A glutamate at the very end of the target chain, arsenate reductase from Oceanobacillus iheyensis, met three consecutive CDR2 residues of the starting nanobody. Beside it ran a lysine-rich helix, against which all three CDRs and part of the framework rested. All structures and binding outcomes here were computed and would need experiments to confirm them.

Target sequence: MSKKIIYFLCTGNSCRSQMAEGWGKKILGEEWDVYSAGIEAHGLNPNAIKAMREVDIDITNQTSDQIDKDILNKADFVVTLCGDAKDKCPMTPPHVKRDHWGFEDPAKAQGTEEEKWTVFQQVRDKIGDRIKVFAKTGE

Starting nanobody: QLQLVESGGGLVQAGGSMRLSCAASGSSSFSYEGWHRQAPGKQRELVAAISSRGTYYDDSVKGRFTISRDNTKNTVYLQMNSLKVEDTAVYYCARYLSGEYGREYWGQGTQVTVSS

Modelled complex:
Amino acid sequence: MSKKIIYFLCTGNSCRSQMAEGWGKKILGEEWDVYSAGIEAHGLNPNAIKAMREVDIDITNQTSDQIDKDILNKADFVVTLCGDAKDKCPMTPPHVKRDHWGFEDPAKAQGTEEEKWTVFQQVRDKIGDRIKVFAKTGE
Amino acid sequence: QLQLVESGGGLVQAGGSMRLSCAASGSSSFSYEGWHRQAPGKQRELVAAISSRGTYYDDSVKGRFTISRDNTKNTVYLQMNSLKVEDTAVYYCARYLSGEYGREYWGQGTQVTVSS
């Protein structure tokens, strides 16, 4: 029995979708093959690596990629994590389920360095919580 | 505007039970509702969640806590049984709106204190 495919998309594939891939591989990996991509590839953000390491998830081997049409067309579920990705995601075949799980961009947080880091940690945790709920409910 | 109001918290002895309520005023489409908790000095953590298709429970509460919803009262509940001192926390309910997951609404929290 082959695993289902879930594809997490955001604009640059640097923060939110990378953290979603990391959480997804840990939480969904027995039933799902987990990928991420962006409208553009902006490189893996070091703060995403640091934030995920705090929860014992190593994402250093993940890559920042543009959307792969083969993965997109094979996916069982495509999830956009920001409004820009939602608007710009290419058309998908009818069998592909799509959903939008919007999260704020932690890289654009304002405030002191400590306040910015707190936002990064909060977005990391919100993504993790969302994936835990998906794993149990299917939605 | 959607508002969430928690009630039912307080002091309880270990082994006891408590039921939290979260009444929503206002109407919205939502993906799921959840209960979170934050113990002193710790990060807020998801405890339980409920959607139209199922429930989630953190391993630390599975078998002891039950989340449920009364649609006619627009209220979500957390039944907490076999309470332990480590369950002491401020409990928050949250609702996550459909189509705009980045929009979430939180209650102000209710304190649960479990004494030995």
């Amino acid at each position: 029995m082959s695993k289902k495919i879930i594809y997490f998309l955001c604009t640059g594939n640097s923060c939110r979708s990378q953290m979603a891939e990391g959480w997804g591989k840990k939480i969904l990996g027995e039933e799902w093959d987990v990928y991420s991509a962006g409208i553009e590839a902006h490189g893996l953000n070091p703060n995403a690596i640091k934030a995920m390491r705090e929860v014992d998830i190593d994402i250093t081997n993940q890559t920042s990629d543009q959307i792969d049409k083969d993965i997109l067309n094979k996916a069982d579920f495509v999830v956009t994590l920001c409004g820009d990705a939602k608007d710009k995601c290419p058309m998908t075949p009818p069998h592909v389920k799509r959903d939008h799980w919007g999260f704020e961009d932690p890289a654009k947080a304002q405030g002191t360095e400590e306040e910015k880091w707190t936002v990064f940690q909060q977005v990391r945790d919100k993504i993790g919580d969302r994936i835990k709920v998906f794993a149990k409910t299917g939605e | 505007q959607l508002q969430l109001v928690e009630s039912g918290g307080g002091l309880v002895q270990a082994g006891g039970s408590m039921r939290l309520s979260c009444a929503a005023s206002g109407s919205s489409s939502f993906s799921y509702e959840g209960w979170h908790r934050q113990a002193p000095g710790k990060q807020r953590e998801l405890v339980a969640a409920i959607s139209s298709r199922g429930t989630y429970y953190d391993d630390s509460v599975k078998g002891r806590f039950t989340i449920s919803r009364d649609n006619t009262k627009n209220t979500v509940y957390l039944q907490m049984n076999s309470l332990k001192v480590e369950d002491t926390a401020v409990y928050y309910c949250a609702r996550y709106l459909s189509g705009e997951y980045g929009r979430e609404y939180w209650g102000q929290g209710t304190q649960v204190t479990v004494s030995s």

Numbering was sequential along each chain, with no antibody scheme applied. Each mutant was made from the best design so far, called the template.

The p.Ala49Phe and p.Arg53Leu mutant, built from the starting design, was predicted to be by far the weaker binder. In CDR2, Ala49 had grazed target Val133, while Arg53 had formed a salt bridge and a backbone hydrogen bond with target Glu139. No reliable pose emerged, leaving lost charge pairing and crowding as possible causes.

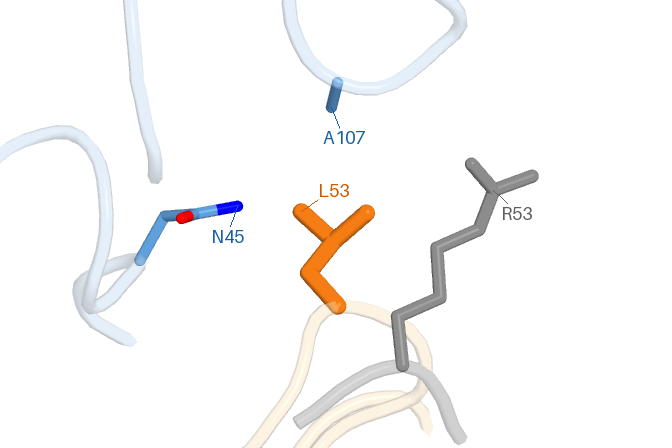
The p.Arg53Leu site, with the old binder laid onto the new pose, the old side chain gray, the new one orange, and target Asn45 and Ala107 blue. Dashes in these pictures mark polar contacts in a single prediction; the text goes by what most predictions agree on, which may be fewer bonds.

Modelled binding after p.Tyr101Ser moved neither up nor down appreciably, and the template stayed. This CDR3 tyrosine had only brushed target His100 and Gly102, and serine still brushed the latter, while binder Glu100 gained a salt bridge to target Lys86. The ring apparently contributed little.

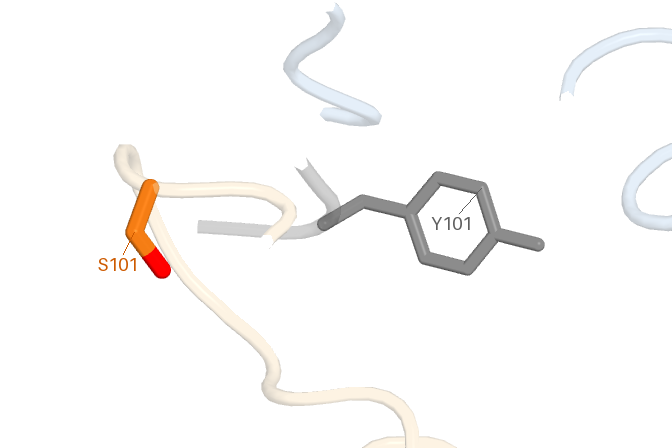
The p.Tyr101Ser site, with the old binder overlaid on the new pose and no target residue near enough to draw.

Together, p.Tyr32Met and p.Tyr101Gln were predicted to be highly detrimental. Methionine in CDR1 kept the tyrosine's contacts with target Arg130 and Val133, and glutamine stayed peripheral. Binder Arg53 lost its backbone hydrogen bond to target Glu139, and binder Arg44 and Arg53 approached target Lys126 and Lys97, respectively. Repulsion may have contributed, but neither change could be blamed alone.

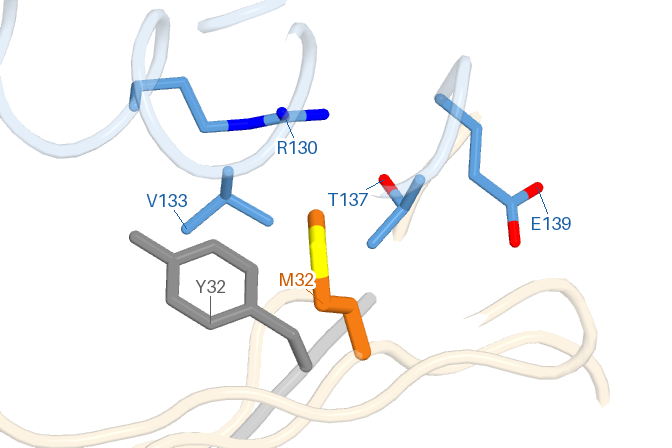
The p.Tyr32Met site with target Arg130, Val133, Thr137 and Glu139.

The p.Glu33Asp and p.Glu104Gly mutant was dropped for worse predicted binding. CDR1 position 33 made no lasting contact either way, whereas glycine in CDR3 removed Glu104's packing and salt bridge with target Lys126. That loss, with a broken hydrogen bond from binder Ser52 to target Glu139, plausibly outweighed new contacts elsewhere.

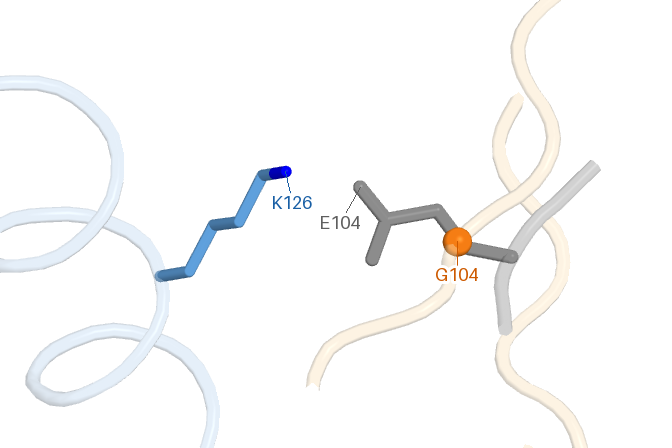
The p.Glu104Gly site with target Lys126.

With p.Tyr56Glu and p.Gly102Asn, the nanobody was expected to associate far less readily than the template. CDR2 Tyr56 had lain against target Lys132 and Lys136, and CDR3 Gly102 had skimmed the target's own Gly102. The mutant could not be placed confidently. Glutamate might seem suited to lysines, but their long aliphatic stems may have preferred a ring.

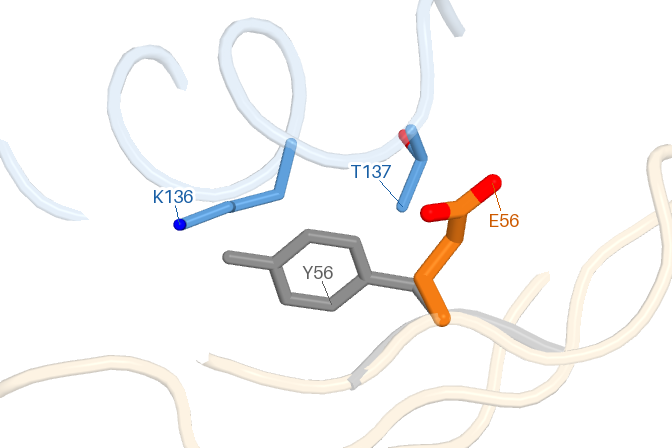
The p.Tyr56Glu site with target Lys136 and Thr137, the old binder overlaid on the new pose.

The p.Ser51Tyr and p.Gly102Leu mutant was computed to be much the weaker binder. CDR2 Ser51 had hydrogen-bonded to target Glu139, and both changes put bulk where there had been little. Crowding was conceivable, but no dependable pose was available to show it.

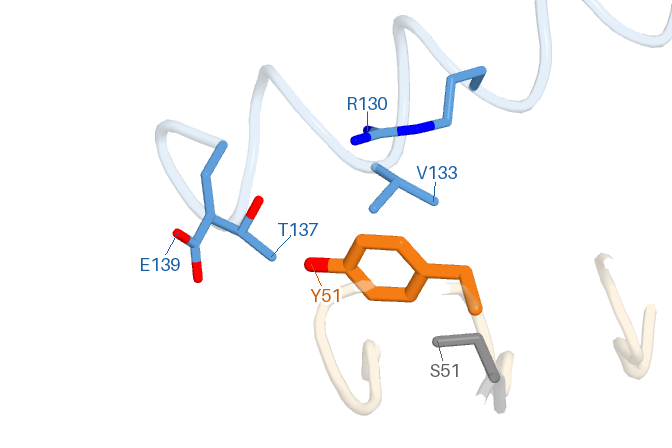
The p.Ser51Tyr site with target Arg130, Val133, Thr137 and Glu139, the old binder overlaid on the new pose.

Predicted binding after p.Tyr32Ile and p.Gly102Trp moved downward. Isoleucine held target Val133 but lost Arg130. Tryptophan, replacing a glycine that scarcely reached the target, packed against target Trp101, Gly102, Phe103 and Arg130 and added a backbone hydrogen bond. These richer contacts did not explain the decline, though binder Arg53 also neared the like charge of target Lys97.

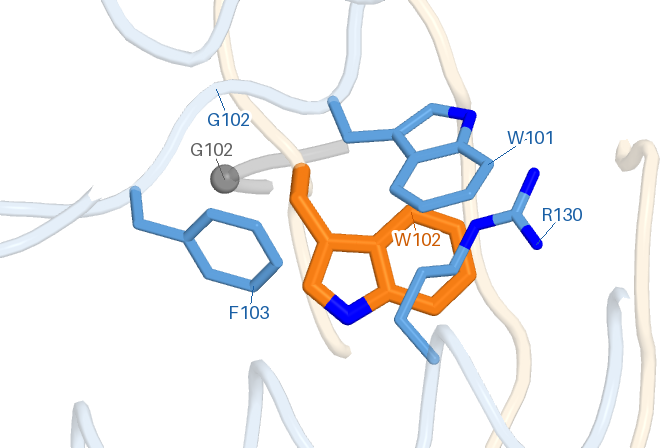
The p.Gly102Trp site with target Trp101, Gly102, Phe103 and Arg130.

Applied together, p.Tyr32Ile and p.Ser51His were predicted to be roughly neutral, so the starting design remained the template. Isoleucine this time reached both target Arg130 and Val133. Histidine rested on target Glu139, but binder positions 51 to 53 lost their hydrogen bonds to it. New ones from CDR3 to target Gly102 and Arg130 may have compensated.

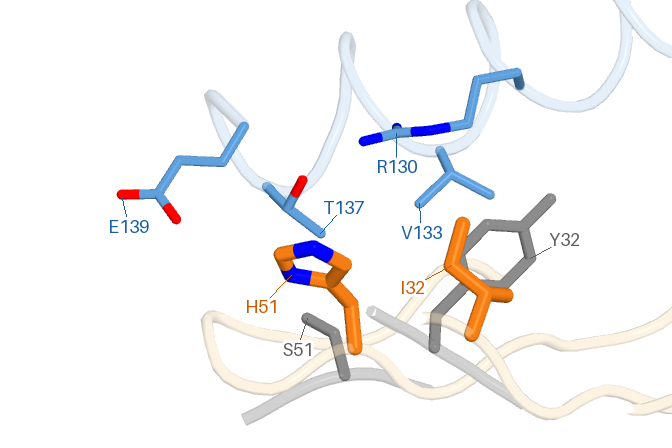
The p.Ser51His and p.Tyr32Ile sites with target Arg130, Val133, Thr137 and Glu139.

The p.Ser98Asp and p.Gly102Ser mutant was kept as the new template, with slightly better predicted binding. In CDR3, Ser98 had made no stable contact, whereas aspartate formed a salt bridge with target Arg130 and leaned on target Trp101. Binder Ser102 hydrogen-bonded to the backbone of target Gly102, and binder Gly99 to target His100. The gain was perhaps limited by the aspartate's closeness to target Asp99 and the loss of binder Arg53's backbone bond to target Glu139.

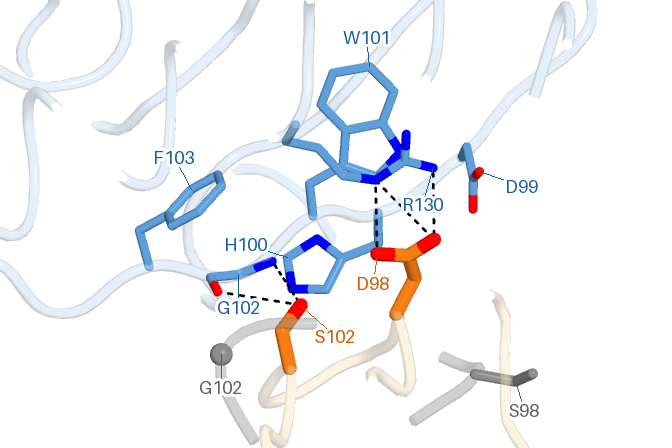
The p.Gly102Ser and p.Ser98Asp sites with target Asp99 through Phe103 and Arg130.

With p.Tyr32Trp and p.Ser51Lys, the nanobody was expected to associate more readily, and both changes entered the template. Tryptophan covered target Arg130 and Val133 as tyrosine had. Lysine traded serine's hydrogen bond for packing against target Val133 and Glu139, despite the nearby positive charge of Arg130, against which binder Asp98 now also packed. A broader ring and a longer chain may have covered the helix better, though their shares were not separated.

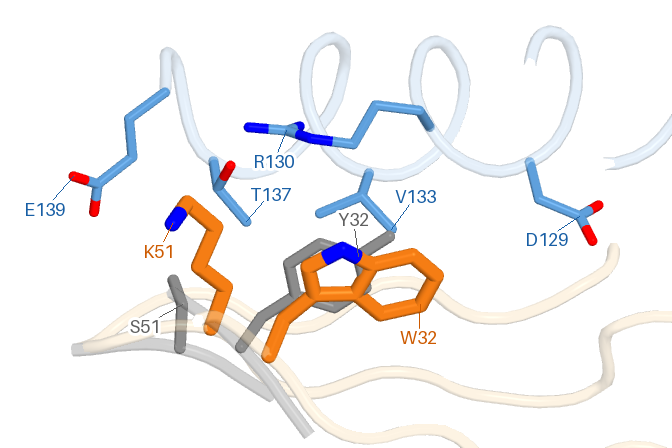
The p.Ser51Lys and p.Tyr32Trp sites with target Asp129, Arg130, Val133, Thr137 and Glu139.

The p.Lys51Ser and p.Ser102Gly mutant, built from that template, was the weaker binder in prediction. Serine gave up lysine's packing and merely grazed target Thr137, while glycine kept only one of two hydrogen bonds to target Gly102. Because binder Trp32 and Asp98 remained, at least one of the reverted side chains evidently mattered.

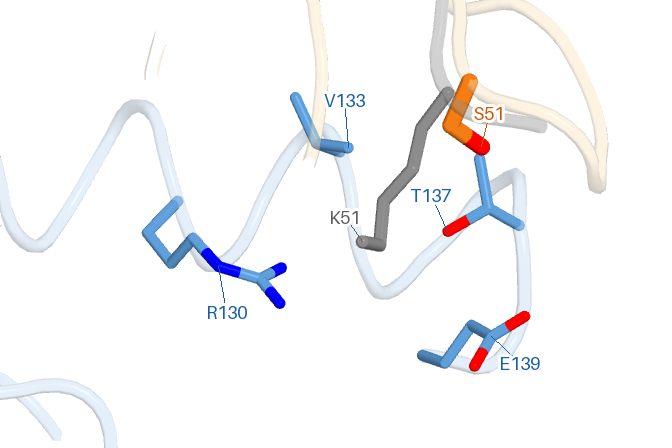
The p.Lys51Ser site with target Arg130, Val133, Thr137 and Glu139.

Modelled binding after p.Tyr56Glu and p.Asp98Glu fell steeply. The changes removed the ring lying on target Lys132 and Lys136 and lengthened the acid paired with target Arg130, leaving no trustworthy pose. Both mutants carrying Glu56 thus fared very poorly, which cast suspicion on it without isolating it.

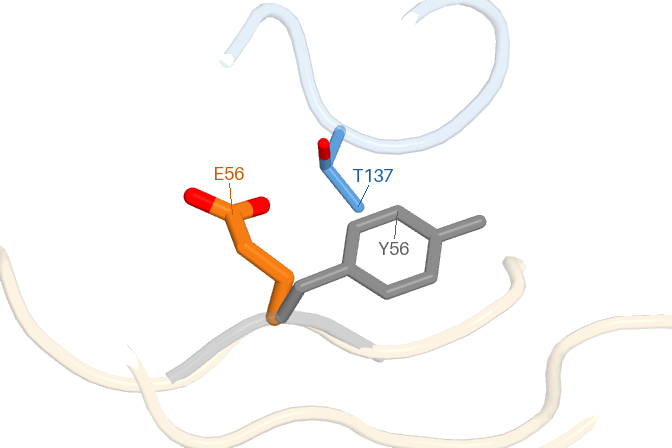
The p.Tyr56Glu site with target Thr137, the old binder overlaid on the new pose.

The pair p.Lys51Tyr and p.Ser102Met was predicted to be severely detrimental. It removed the lysine resting on target Val133 and Glu139 and the hydroxyl bonded to target Gly102, and the new pose was uncertain. As with the earlier Tyr51 mutant, a large rigid ring may have fitted badly, but position 102 had changed both times too.

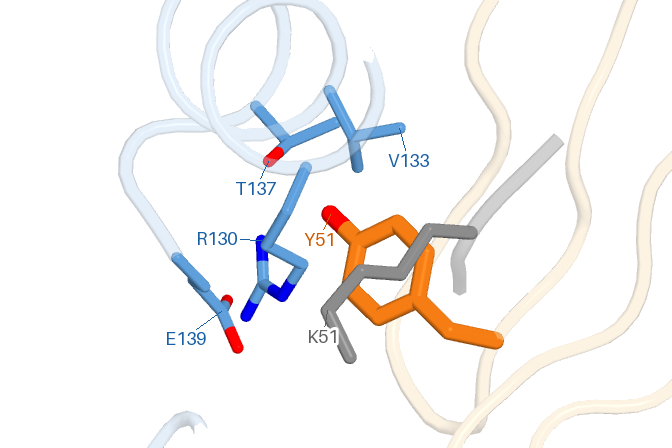
The p.Lys51Tyr site with target Arg130, Val133, Thr137 and Glu139.

The p.Glu100Tyr mutant was kept, with slightly better computed binding. The CDR3 glutamate had only skirted target His100 and Gly102. Tyrosine packed against target Gly83 and Lys86 and hydrogen-bonded to target Asp87 and, through its backbone, His100, although binder Gly99 lost a backbone pairing with that histidine. Reaching a second helix probably supplied the small gain.

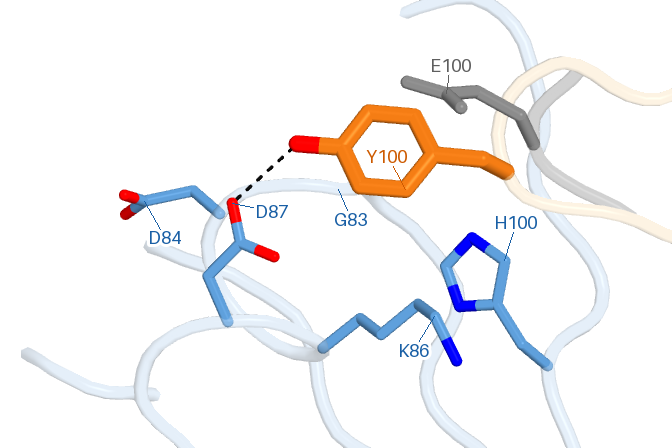
The p.Glu100Tyr site with target Gly83, Asp84, Lys86, Asp87 and His100.

That mutant was the best overall, carrying p.Tyr32Trp, p.Ser51Lys, p.Ser98Asp, p.Glu100Tyr and p.Gly102Ser. It was predicted to bind far better than the start, with a confidently modelled interface.

Final nanobody: QLQLVESGGGLVQAGGSMRLSCAASGSSSFSWEGWHRQAPGKQRELVAAIKSRGTYYDDSVKGRFTISRDNTKNTVYLQMNSLKVEDTAVYYCARYLDGYYSREYWGQGTQVTVSS

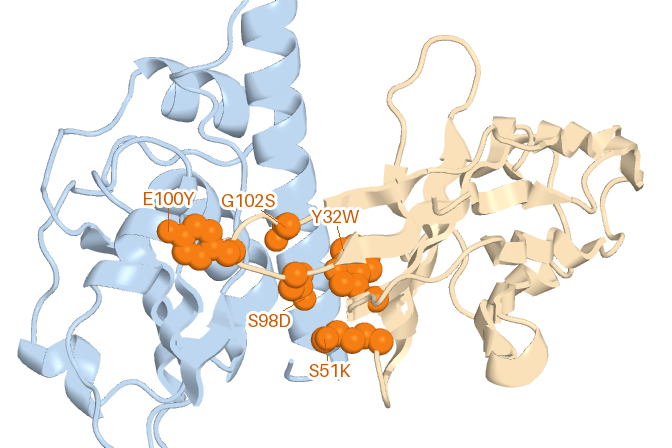
The whole final complex, with the target pale blue, the binder pale orange and side chains differing from the start as orange spheres.

The predictions favored a binder that covered the target's last helix: tryptophan at 32 over target Arg130 and Val133, tyrosine at 56 across target Lys132 and Lys136, and acids at 98 and 104 paired with target Arg130 and Lys126. Target Glu139 suited a flexible lysine at 51 beside a hydrogen-bonding serine at 52. In CDR3, they favored Gly99 and a small polar serine at 102 bonding along target His100 to Gly102, with tyrosine at 100 reaching target Asp87, the only retained change tested alone. They disfavored glutamate at 56, tyrosine at 51, bulky hydrophobic residues at 102 and removal of binder Arg53 or Glu104, although each of these warnings came from paired changes.